# Substitutions at a Strand-and-Helix Interface on a Universal Stress Protein

The target was a universal stress protein from Chloroflexota, possibly one domain of a longer chain; the family is widespread and linked to surviving stress. The binder was a minibinder of 73 residues.

Target sequence: MPRKLERVLVAVNGSPLDAEVVALSIHLARRDKAKIFVIYVIEVKRTLPLEATIEEEIVKGETILDNAEAVAESLGYQVETELLQAREAGPTIVDEAESRNVDMIVLGLPYKKRFGEFDIGRTVPYVLKNARCQVVLWREPLDRQAP

Starting design: QIEFEESDGKADYLILYLERPDGSPNEILMPFPKTPEEKEDQLRLVEKIASIFGDDEGYRIRVRAVADDEEEQ

Backbone model:
């Protein structure tokens, strides 16, 4: 990791952790005035064309990114957002990090109550294995999952 | 209060526990470094996190190196 943090990529997914993940990214970025990119990836089924317009998914993604911008505004920090469509979020996040020359990727990690109860999916493992920059995961504490 | 402990001489992740005085800790997970260069970079990141959250925000920070199988307890 360079001595100065300059460019941070944040991938949100609509989970309750998104606000905290964005907040973490701002805390990490603030002293260095790093630029923050927030992306959401619509995963398009292989049975559909990649450019398929799925209105429900677009509205959902726009809402997710609007919420991320609202969190940033409440913390007095500007972020840039982009809604993307792709086959898989993991490869897309790594490719976007490279094309934007980011120093760090920030992701949320869902809490795992016990072995095998929650699958972390393919995205986090792929990013951990393939990213060429620093990766930081924010994990929800156990007590928030009581209900 | 910083605590560092290796698990069986092999670790997969570094976990930073960020504890507020009045709440349960949040966790930051990072891949455990595999090269001397990665170790240096990660130490700088840990120090930055400790400065931001500990010095500026008042969190207590604990650092542990863990293996995958320790995450399941």
């Amino acid at each position: 990791m360079p001595r100065k943090l300059e460019r941070v990529l944040v991938a949100v997914n609509g989970s309750p952790l998104d606000a905290e993940v964005v907040a973490l990214s701002i805390h990490l970025a603030r002293r260095d005035k790093a630029k923050i990119f927030v992306i959401y990836v619509i995963e398009v089924k292989r049975t559909l064309p990649l450019e398929a317009t799925i209105e429900e998914e677009i509205v959902k993604g726009e809402t997710i990114l609007d919420n991320a911008e609202a969190v940033a505004e409440s913390l007095g920090y500007q972020v840039e957002t982009e809604l993307l469509q792709a086959r898989e979020a993991g490869p897309t996040i790594v490719d976007e990090a490279e094309s934007r020359n980011v120093d760090m990727i920030v992701l949320g990690l869902p809490y795992k109550k016990r072995f095998g109860e929650f699958d972390i999916g393919r995205t986090v493992p792929y990013v951990l294995k393939n990213a060429r920059c620093q990766v930081v995961l924010w994990r929800e504490p156990l007590d928030r999952q009581a209900p | 209060q910083i605590e560092f402990e290796e698990s069986d001489g092999k670790a997969d992740y570094l976990i930073l526990y960020l504890e507020r005085p009045d709440g349960s800790p949040n966790e930051i997970l990072m891949p455990f470094p595999k090269t001397p260069e990665e170790k240096e970079d990660q130490l700088r990141l840990v120090e930055k996190i400790a400065s931001i959250f500990g010095d500026d925000e008042g969190y207590r920070i604990r650092v542990r190196a863990v293996a995958d199988d320790e995450e399941e307890q």

The structures and outcomes discussed here were all computed, not measured, so they are plausible but unconfirmed.

## The site

The target offered a mixed surface. Its strand residues Gln134 to Arg139 ran through the middle, with Trp138 as a broad aromatic patch. On one side lay a helix carrying Glu20, Leu24, His27, Leu28, Arg31 and Asp32. Loop residues, including Arg3, Glu140, Pro141 and Arg144, completed the site.

The binder met it with two strands and a helix. In strand 3, Glu27 and Leu29 paired backbone to backbone with target Arg139 and Leu137, and the Glu27 side chain also formed a salt bridge with Arg139. Ile28 and Asn26 lay against Trp138. From helix 1, Phe53 covered Leu24 and His27, while Lys48 and Asp56 formed salt bridges with Asp32 and Arg31. This starting design was the first incumbent.

## E27M + K48E

The first candidate carried E27M in strand 3 and K48E in helix 1, and it underperformed the incumbent in silico by a wide margin. Glu27 had been bonded to target Arg139, and Lys48 to Asp32 and the backbone of Leu28. The model gave no trustworthy pose for the variant, so its new contacts cannot be read. A likely reason is charge: methionine cannot pair with Arg139, and Glu48 would face acidic Asp32. The incumbent stayed.

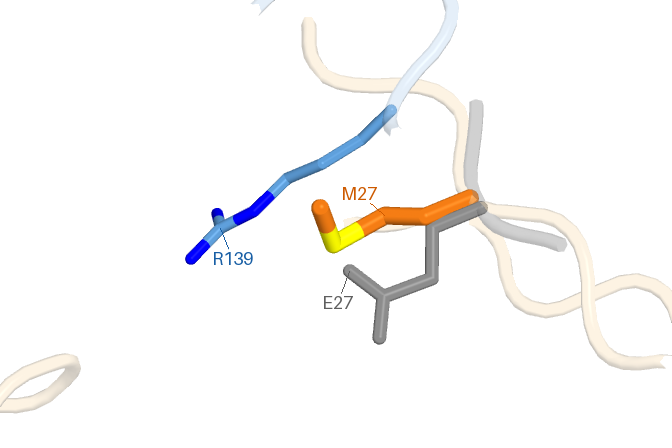
Close-up of E27M laid onto the earlier design's pose, with the old side chain gray, the new one orange and target Arg139 blue. Throughout, dashed lines are the polar contacts of just the one model drawn; only those that persist from model to model count as bonds in the text.

## E27D + E57L

This candidate paired E27D with E57L, a helix 1 substitution, and its predicted affinity was higher than the incumbent's. Asp27 kept both the backbone pairing and the salt bridge with target Arg139, and now also rested against that side chain. Residue 57 only grazed His27 before and after. Nearby, Pro25 gained contact with Pro141 and Asn26 bonded to the backbone of Arg139, while Met30 let go of Val136. The shorter acid perhaps sat more snugly, but the two substitutions were never separated. Both were carried forward.

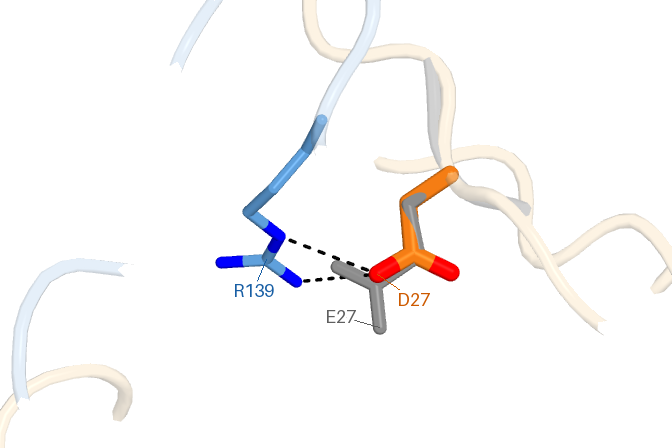
Close-up of E27D beside target Arg139.

## I28F + E71I

Here I28F in strand 3 was joined by E71I in the loop near the binder's C-terminus, and predicted binding was far weaker. Phe28 touched more of the target than Ile28 had, reaching Leu24 and Val136 as well as Trp138. Glu71, however, gave up its salt bridge with Arg139, leaving only a hydrogen bond from the binder's own backbone. Contacts from Pro25 to Pro141 and from Lys48 to the Leu28 backbone also vanished. The lost charge pair may have contributed, though the pair of edits hides which mattered more. The incumbent stayed.

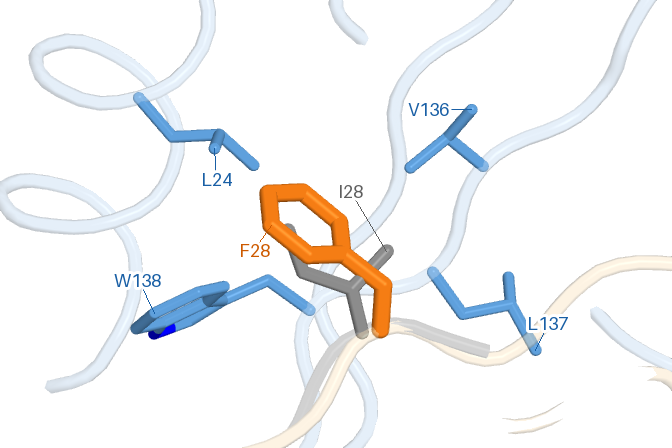
Close-up of I28F with target Leu24, Val136, Leu137 and Trp138.

## N26K + D41M

N26K in strand 3 came together with D41M in helix 1, and the candidate's predicted affinity was lower. Lys26 formed salt bridges with target Glu20 and Glu140 and touched Leu24, but it abandoned Trp138 and the backbone of Arg139, both of which Asn26 had held. At position 41 the binder's backbone kept its hydrogen bond to Gln134. Perhaps the new charge pairs did not repay the lost Trp138 contact, although D41M may share the blame. Neither substitution was kept.

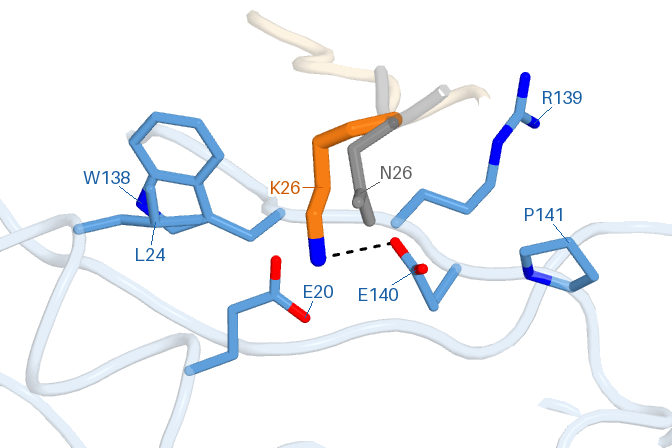
Close-up of N26K with target Glu20, Leu24, Trp138, Arg139, Glu140 and Pro141.

## N26R

Tested alone, N26R outperformed the incumbent in silico. Arg26 formed salt bridges with target Glu20 and Glu140 while staying against Trp138, a contact that Lys26 had lost. Around it, Arg20 also paired with Glu20, and Asp27 reached Pro141 and Arg144; the Asp41 backbone bond to Gln134 disappeared. Arginine's large, flat, charged group probably suited a spot that is both acidic and aromatic. Arg26 joined the incumbent.

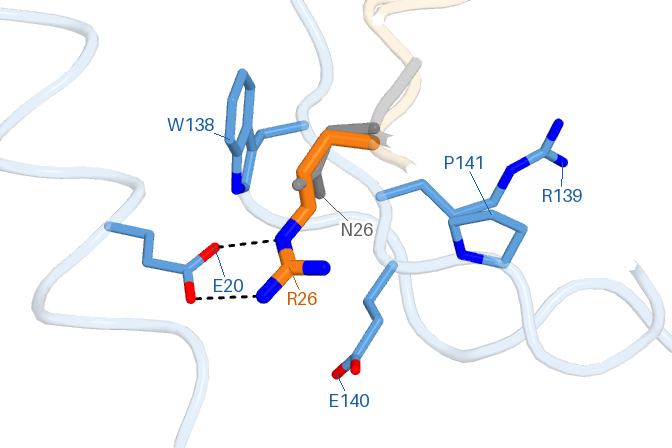
Close-up of N26R with target Glu20, Trp138, Arg139, Glu140 and Pro141.

## P25R + F53M

With P25R in strand 3 and F53M in helix 1, predicted affinity was essentially unchanged. Arg25 held on to target Pro141 but not Arg144, possibly because the two like charges repel. Met53 kept Leu24 and exchanged His27 for Trp138. Ile49 and Ile52 gained contact with Leu28, whereas links from Tyr13 to Leu128, Arg20 to Glu20 and Lys48 to the Leu28 backbone were lost. The incumbent stayed.

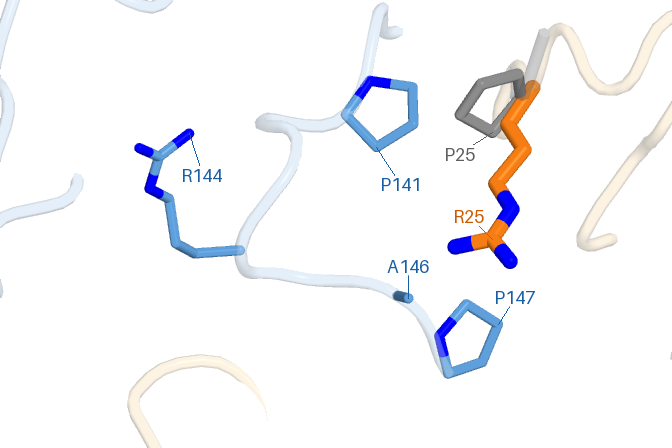
Close-up of P25R with target Pro141, Arg144, Ala146 and Pro147.

## R20E

R20E, a single substitution in strand 2, gave weaker predicted binding. Arg20 had formed a salt bridge with target Glu20; Glu20 of the binder made no lasting contact. Repulsion between the two acids is the natural explanation. The disturbance spread, too: Arg26 lost its pairing with Glu140, and Phe53 and Leu57 both came away from His27. Arg20 was retained.

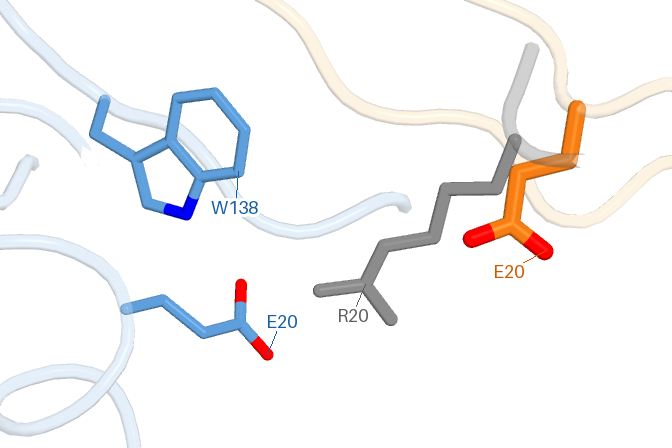
Close-up of R20E with target Glu20 and Trp138.

## R44L

R44L, in helix 1, left predicted binding level with the incumbent's. Arg44 had made a hydrogen bond to the backbone of target Met1 and lain against Pro2. Leu44 kept only the Pro2 contact. The Met1 bond therefore seems to have counted for little in the prediction. The incumbent stayed.

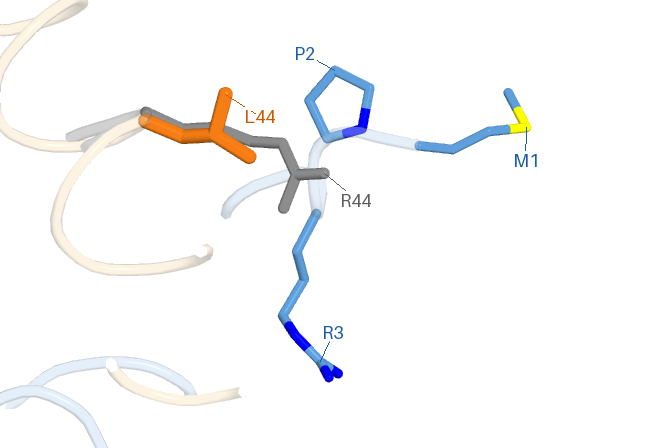
Close-up of R44L with target Met1, Pro2 and Arg3.

## D41E

Exchanging one acid for a longer one, D41E in helix 1 neither outperformed nor underperformed the incumbent in silico. Asp41 had formed a salt bridge with target Arg3, while Glu41 only skimmed Arg3 and Gln134. Since the charge was unchanged, attraction to Arg3 may have persisted without a firm contact. Asp41 remained.

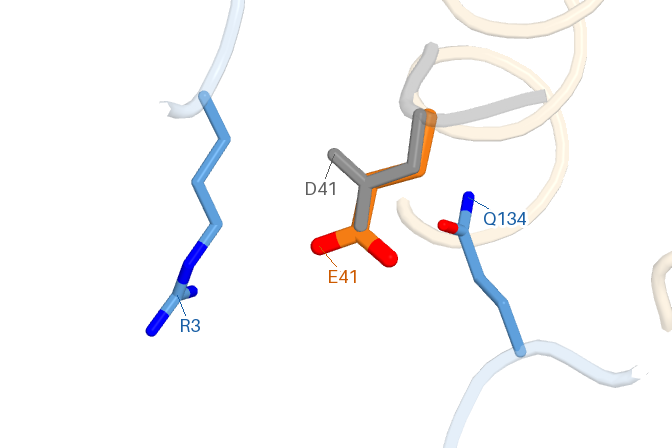
Close-up of D41E with target Arg3 and Gln134.

## I28L + F53N

I28L in strand 3 and F53N in helix 1 together made predicted affinity much lower. Leu28 kept Trp138 and added Val136, so contact at that position did not shrink. Asn53, by contrast, lost Leu24 and His27 altogether, and the helix's bonds from Ser51 and Asp56 to target Arg31 went as well. A small polar side chain probably suits the greasy Leu24 surface poorly, but I28L was not tested apart from it. The incumbent stayed.

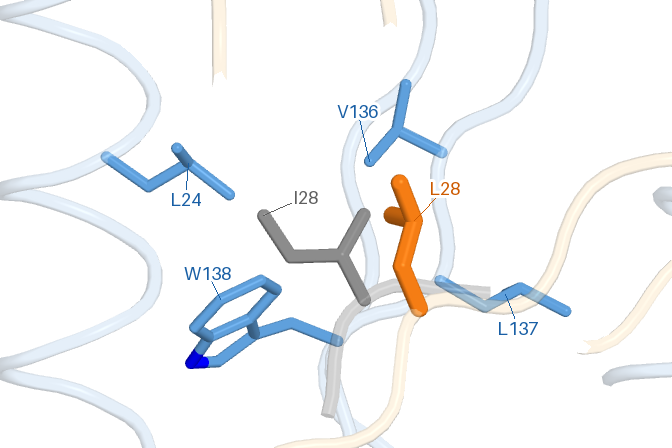
Close-up of I28L with target Leu24, Val136, Leu137 and Trp138.

## D27N + F53A

The next candidate combined D27N with F53A, and it underperformed heavily in silico. Asn27 preserved the backbone pairing and a hydrogen bond to target Arg139, yet its salt bridges with Arg139 and Arg144 were gone. Ala53 lost both Leu24 and His27. Ile28 and Ile52 picked up contacts with Leu24 and Leu28, while Leu29 left Leu109. Losing negative charge between two arginines and bulk on the helix could each have hurt; the pair cannot say which dominated. Neither was adopted.

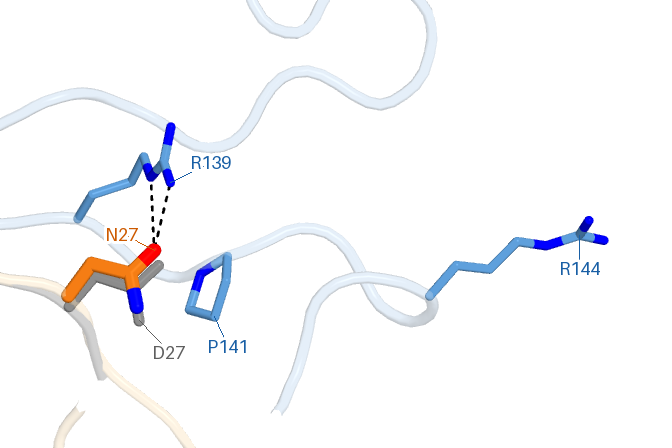
Close-up of D27N with target Arg139, Pro141 and Arg144.

## I15V

I15V, in strand 2, made no appreciable difference to predicted affinity. Ile15 had merely brushed target Arg139, and the smaller valine did not hold even that. With so little contact at stake, a flat result is unsurprising. Ile15 remained.

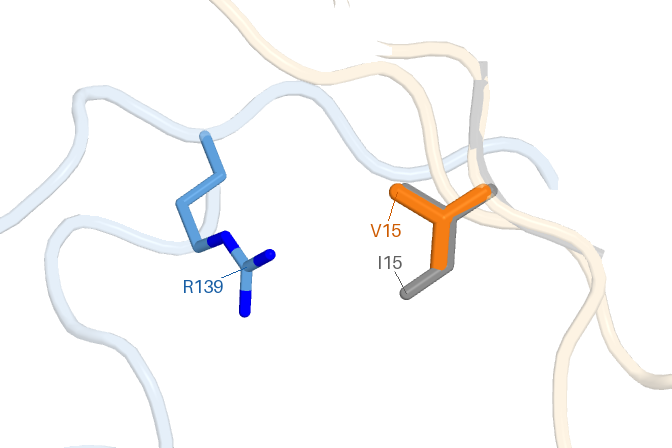
Close-up of I15V with target Arg139.

## E37R

E37R reversed a charge near the start of helix 1, and predicted binding stayed much as it was. Glu37 had formed a salt bridge with target Arg3; Arg37 placed a like charge close by. That this cost nothing visible suggests the original pair added little in the model. The incumbent stayed.

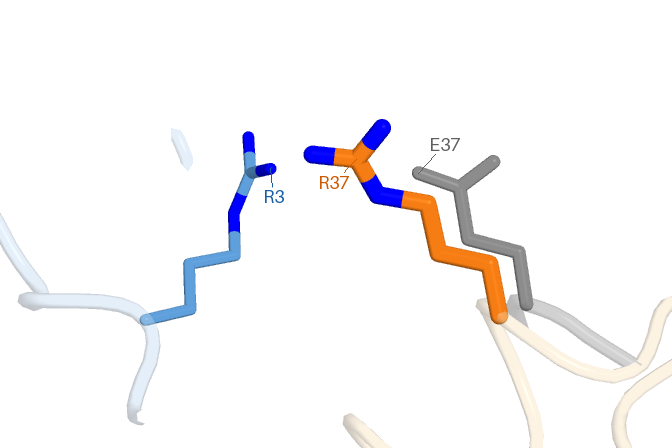
Close-up of E37R with target Arg3.

## L18W + L29I

L18W in strand 2 and L29I in strand 3 produced far weaker predicted binding. Trp18 remained against target Trp138, and Ile29 kept its backbone pairing with Leu137 and its contact with Arg139, losing only Leu109. Farther off, Arg26 parted from Glu140, Asp27 from Arg144 and Lys48 from Leu28. Those losses point the right way, but the contacts do not fully account for so large a drop. Both leucines stayed.

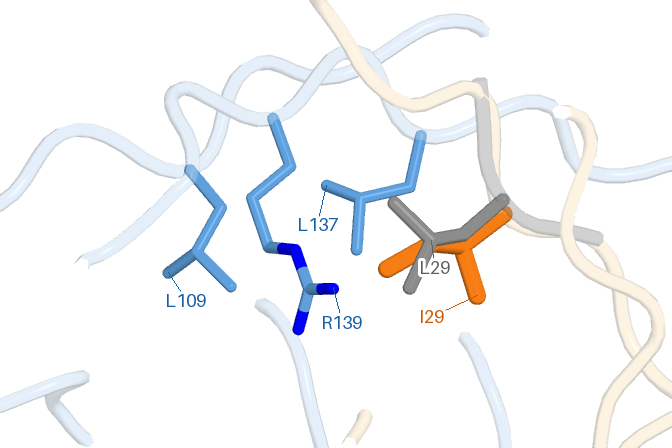
Close-up of L29I with target Leu109, Leu137 and Arg139.

## I15F + R26A

I15F in strand 2 and R26A in strand 3 lowered predicted affinity sharply. Phe15 gained contact with target Arg139. Ala26 still touched Trp138 but lost the salt bridges with Glu20 and Glu140, and Asp27 let go of Pro141 and Arg144. Removing positive charge from an acidic corner is a plausible cause, though Phe15 may also have played a part. Arg26 was retained.

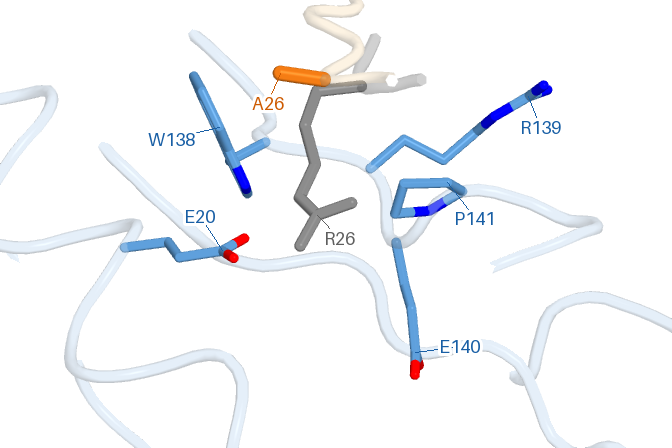
Close-up of R26A with target Glu20, Trp138, Arg139, Glu140 and Pro141.

## P25I + L45I

P25I in strand 3, together with L45I in helix 1, gave a lower predicted affinity. Ile25 kept target Pro141 but lost Arg144. Ile45 held Met104 and added Gln134. Meanwhile Asp27 lost its salt bridge with Arg144, and Leu29 withdrew from Leu109 and Arg139. The weakened strand 3 contacts fit the result, without showing which substitution caused it. The incumbent stayed.

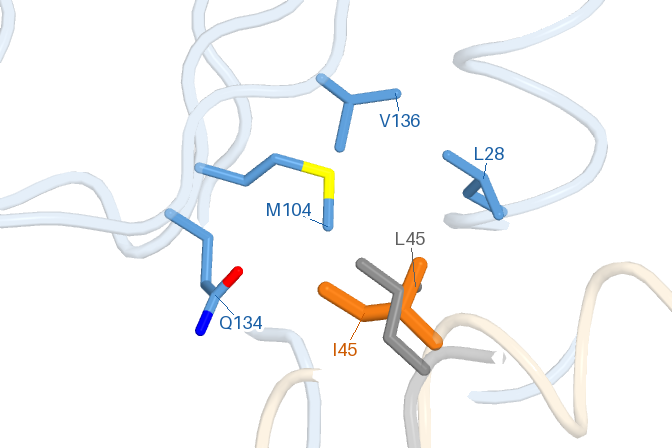
Close-up of L45I with target Leu28, Met104, Gln134 and Val136.

## D41E + R44A

Two helix 1 substitutions, D41E and R44A, together matched the incumbent in silico. Glu41 kept the salt bridge with target Arg3 this time. Ala44 gave up the bond to the Met1 backbone but stayed against Pro2. Retained charge at 41 and a minor role for residue 44 would explain the tie. Neither was carried forward.

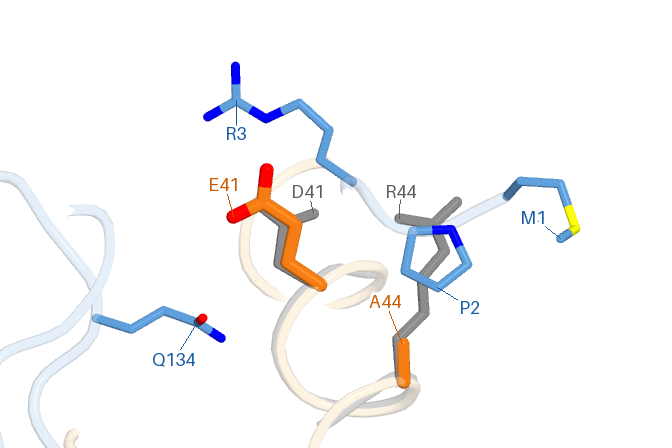
Close-up of D41E + R44A with target Met1, Pro2, Arg3 and Gln134.

## R44K

R44K, also in helix 1, had no clear effect on predicted binding. Lys44 rested on target Pro2 as Arg44 had, without the hydrogen bond to the Met1 backbone. Keeping the positive charge brought no visible advantage, in line with a site that asks little of this side chain. Arg44 remained.

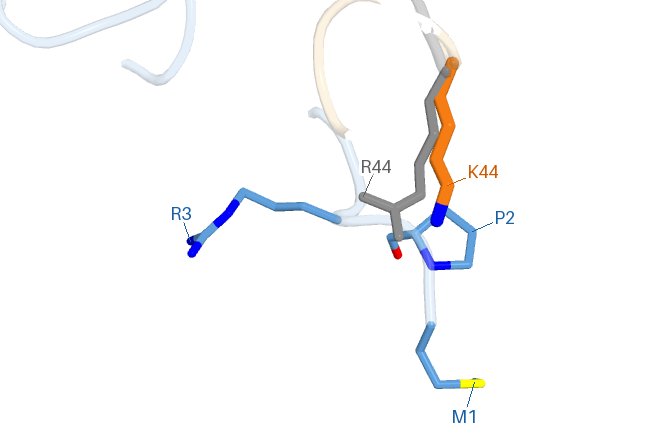
Close-up of R44K with target Met1, Pro2 and Arg3.

## The final design

The best design was therefore the start plus E27D, E57L and N26R. Its predicted binding was far stronger than the starting design's, and its modelled interface was confident.

Final design: QIEFEESDGKADYLILYLERPDGSPRDILMPFPKTPEEKEDQLRLVEKIASIFGDDLGYRIRVRAVADDEEEQ

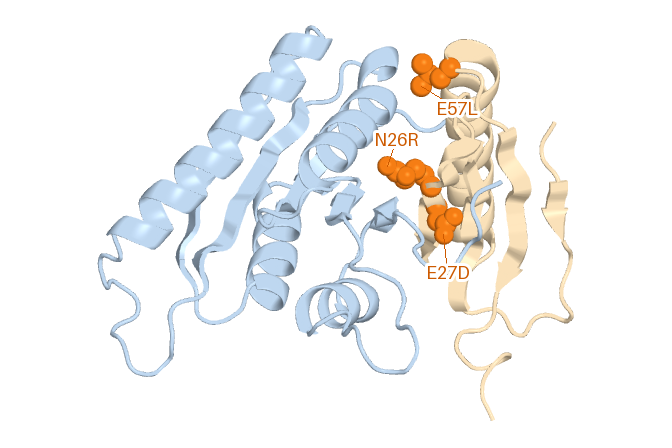
The whole final complex, with the target pale blue, the binder pale orange and the side chains that differ from the start shown as orange spheres.

## What this target wants from a binder

The predictions favor a binder whose strand 3 pairs with target residues Leu137 and Arg139 and carries the right charges beside them. Position 27 calls for an acid facing Arg139 and Arg144: aspartate was in the best design, while methionine and asparagine appeared only in candidates that fell far behind, each with a second substitution. Position 26 favors arginine, which alone improved the prediction by joining Glu20 and Glu140 to Trp138. Lysine and alanine fared worse there, again in pairs. Position 20 should be positive, since glutamate alone weakened predicted binding.

On the helix, position 53 seems to need a sizeable nonpolar side chain over Leu24. Phenylalanine and methionine both served, whereas asparagine and alanine came with large losses in paired candidates. Lys48, opposite Asp32, is best left positive, though that too rests on a pair. Ile28, Leu18 and Leu29 are sensible to keep, but their substitutions were never isolated.

Elsewhere there is freedom. Position 44 accepted leucine, lysine and, beside D41E, alanine; position 41 accepted glutamate; position 37 accepted arginine; and position 15 accepted valine. The main things to avoid are acids facing Glu20 or Asp32, loss of negative charge near Arg139, and small or polar side chains over Leu24.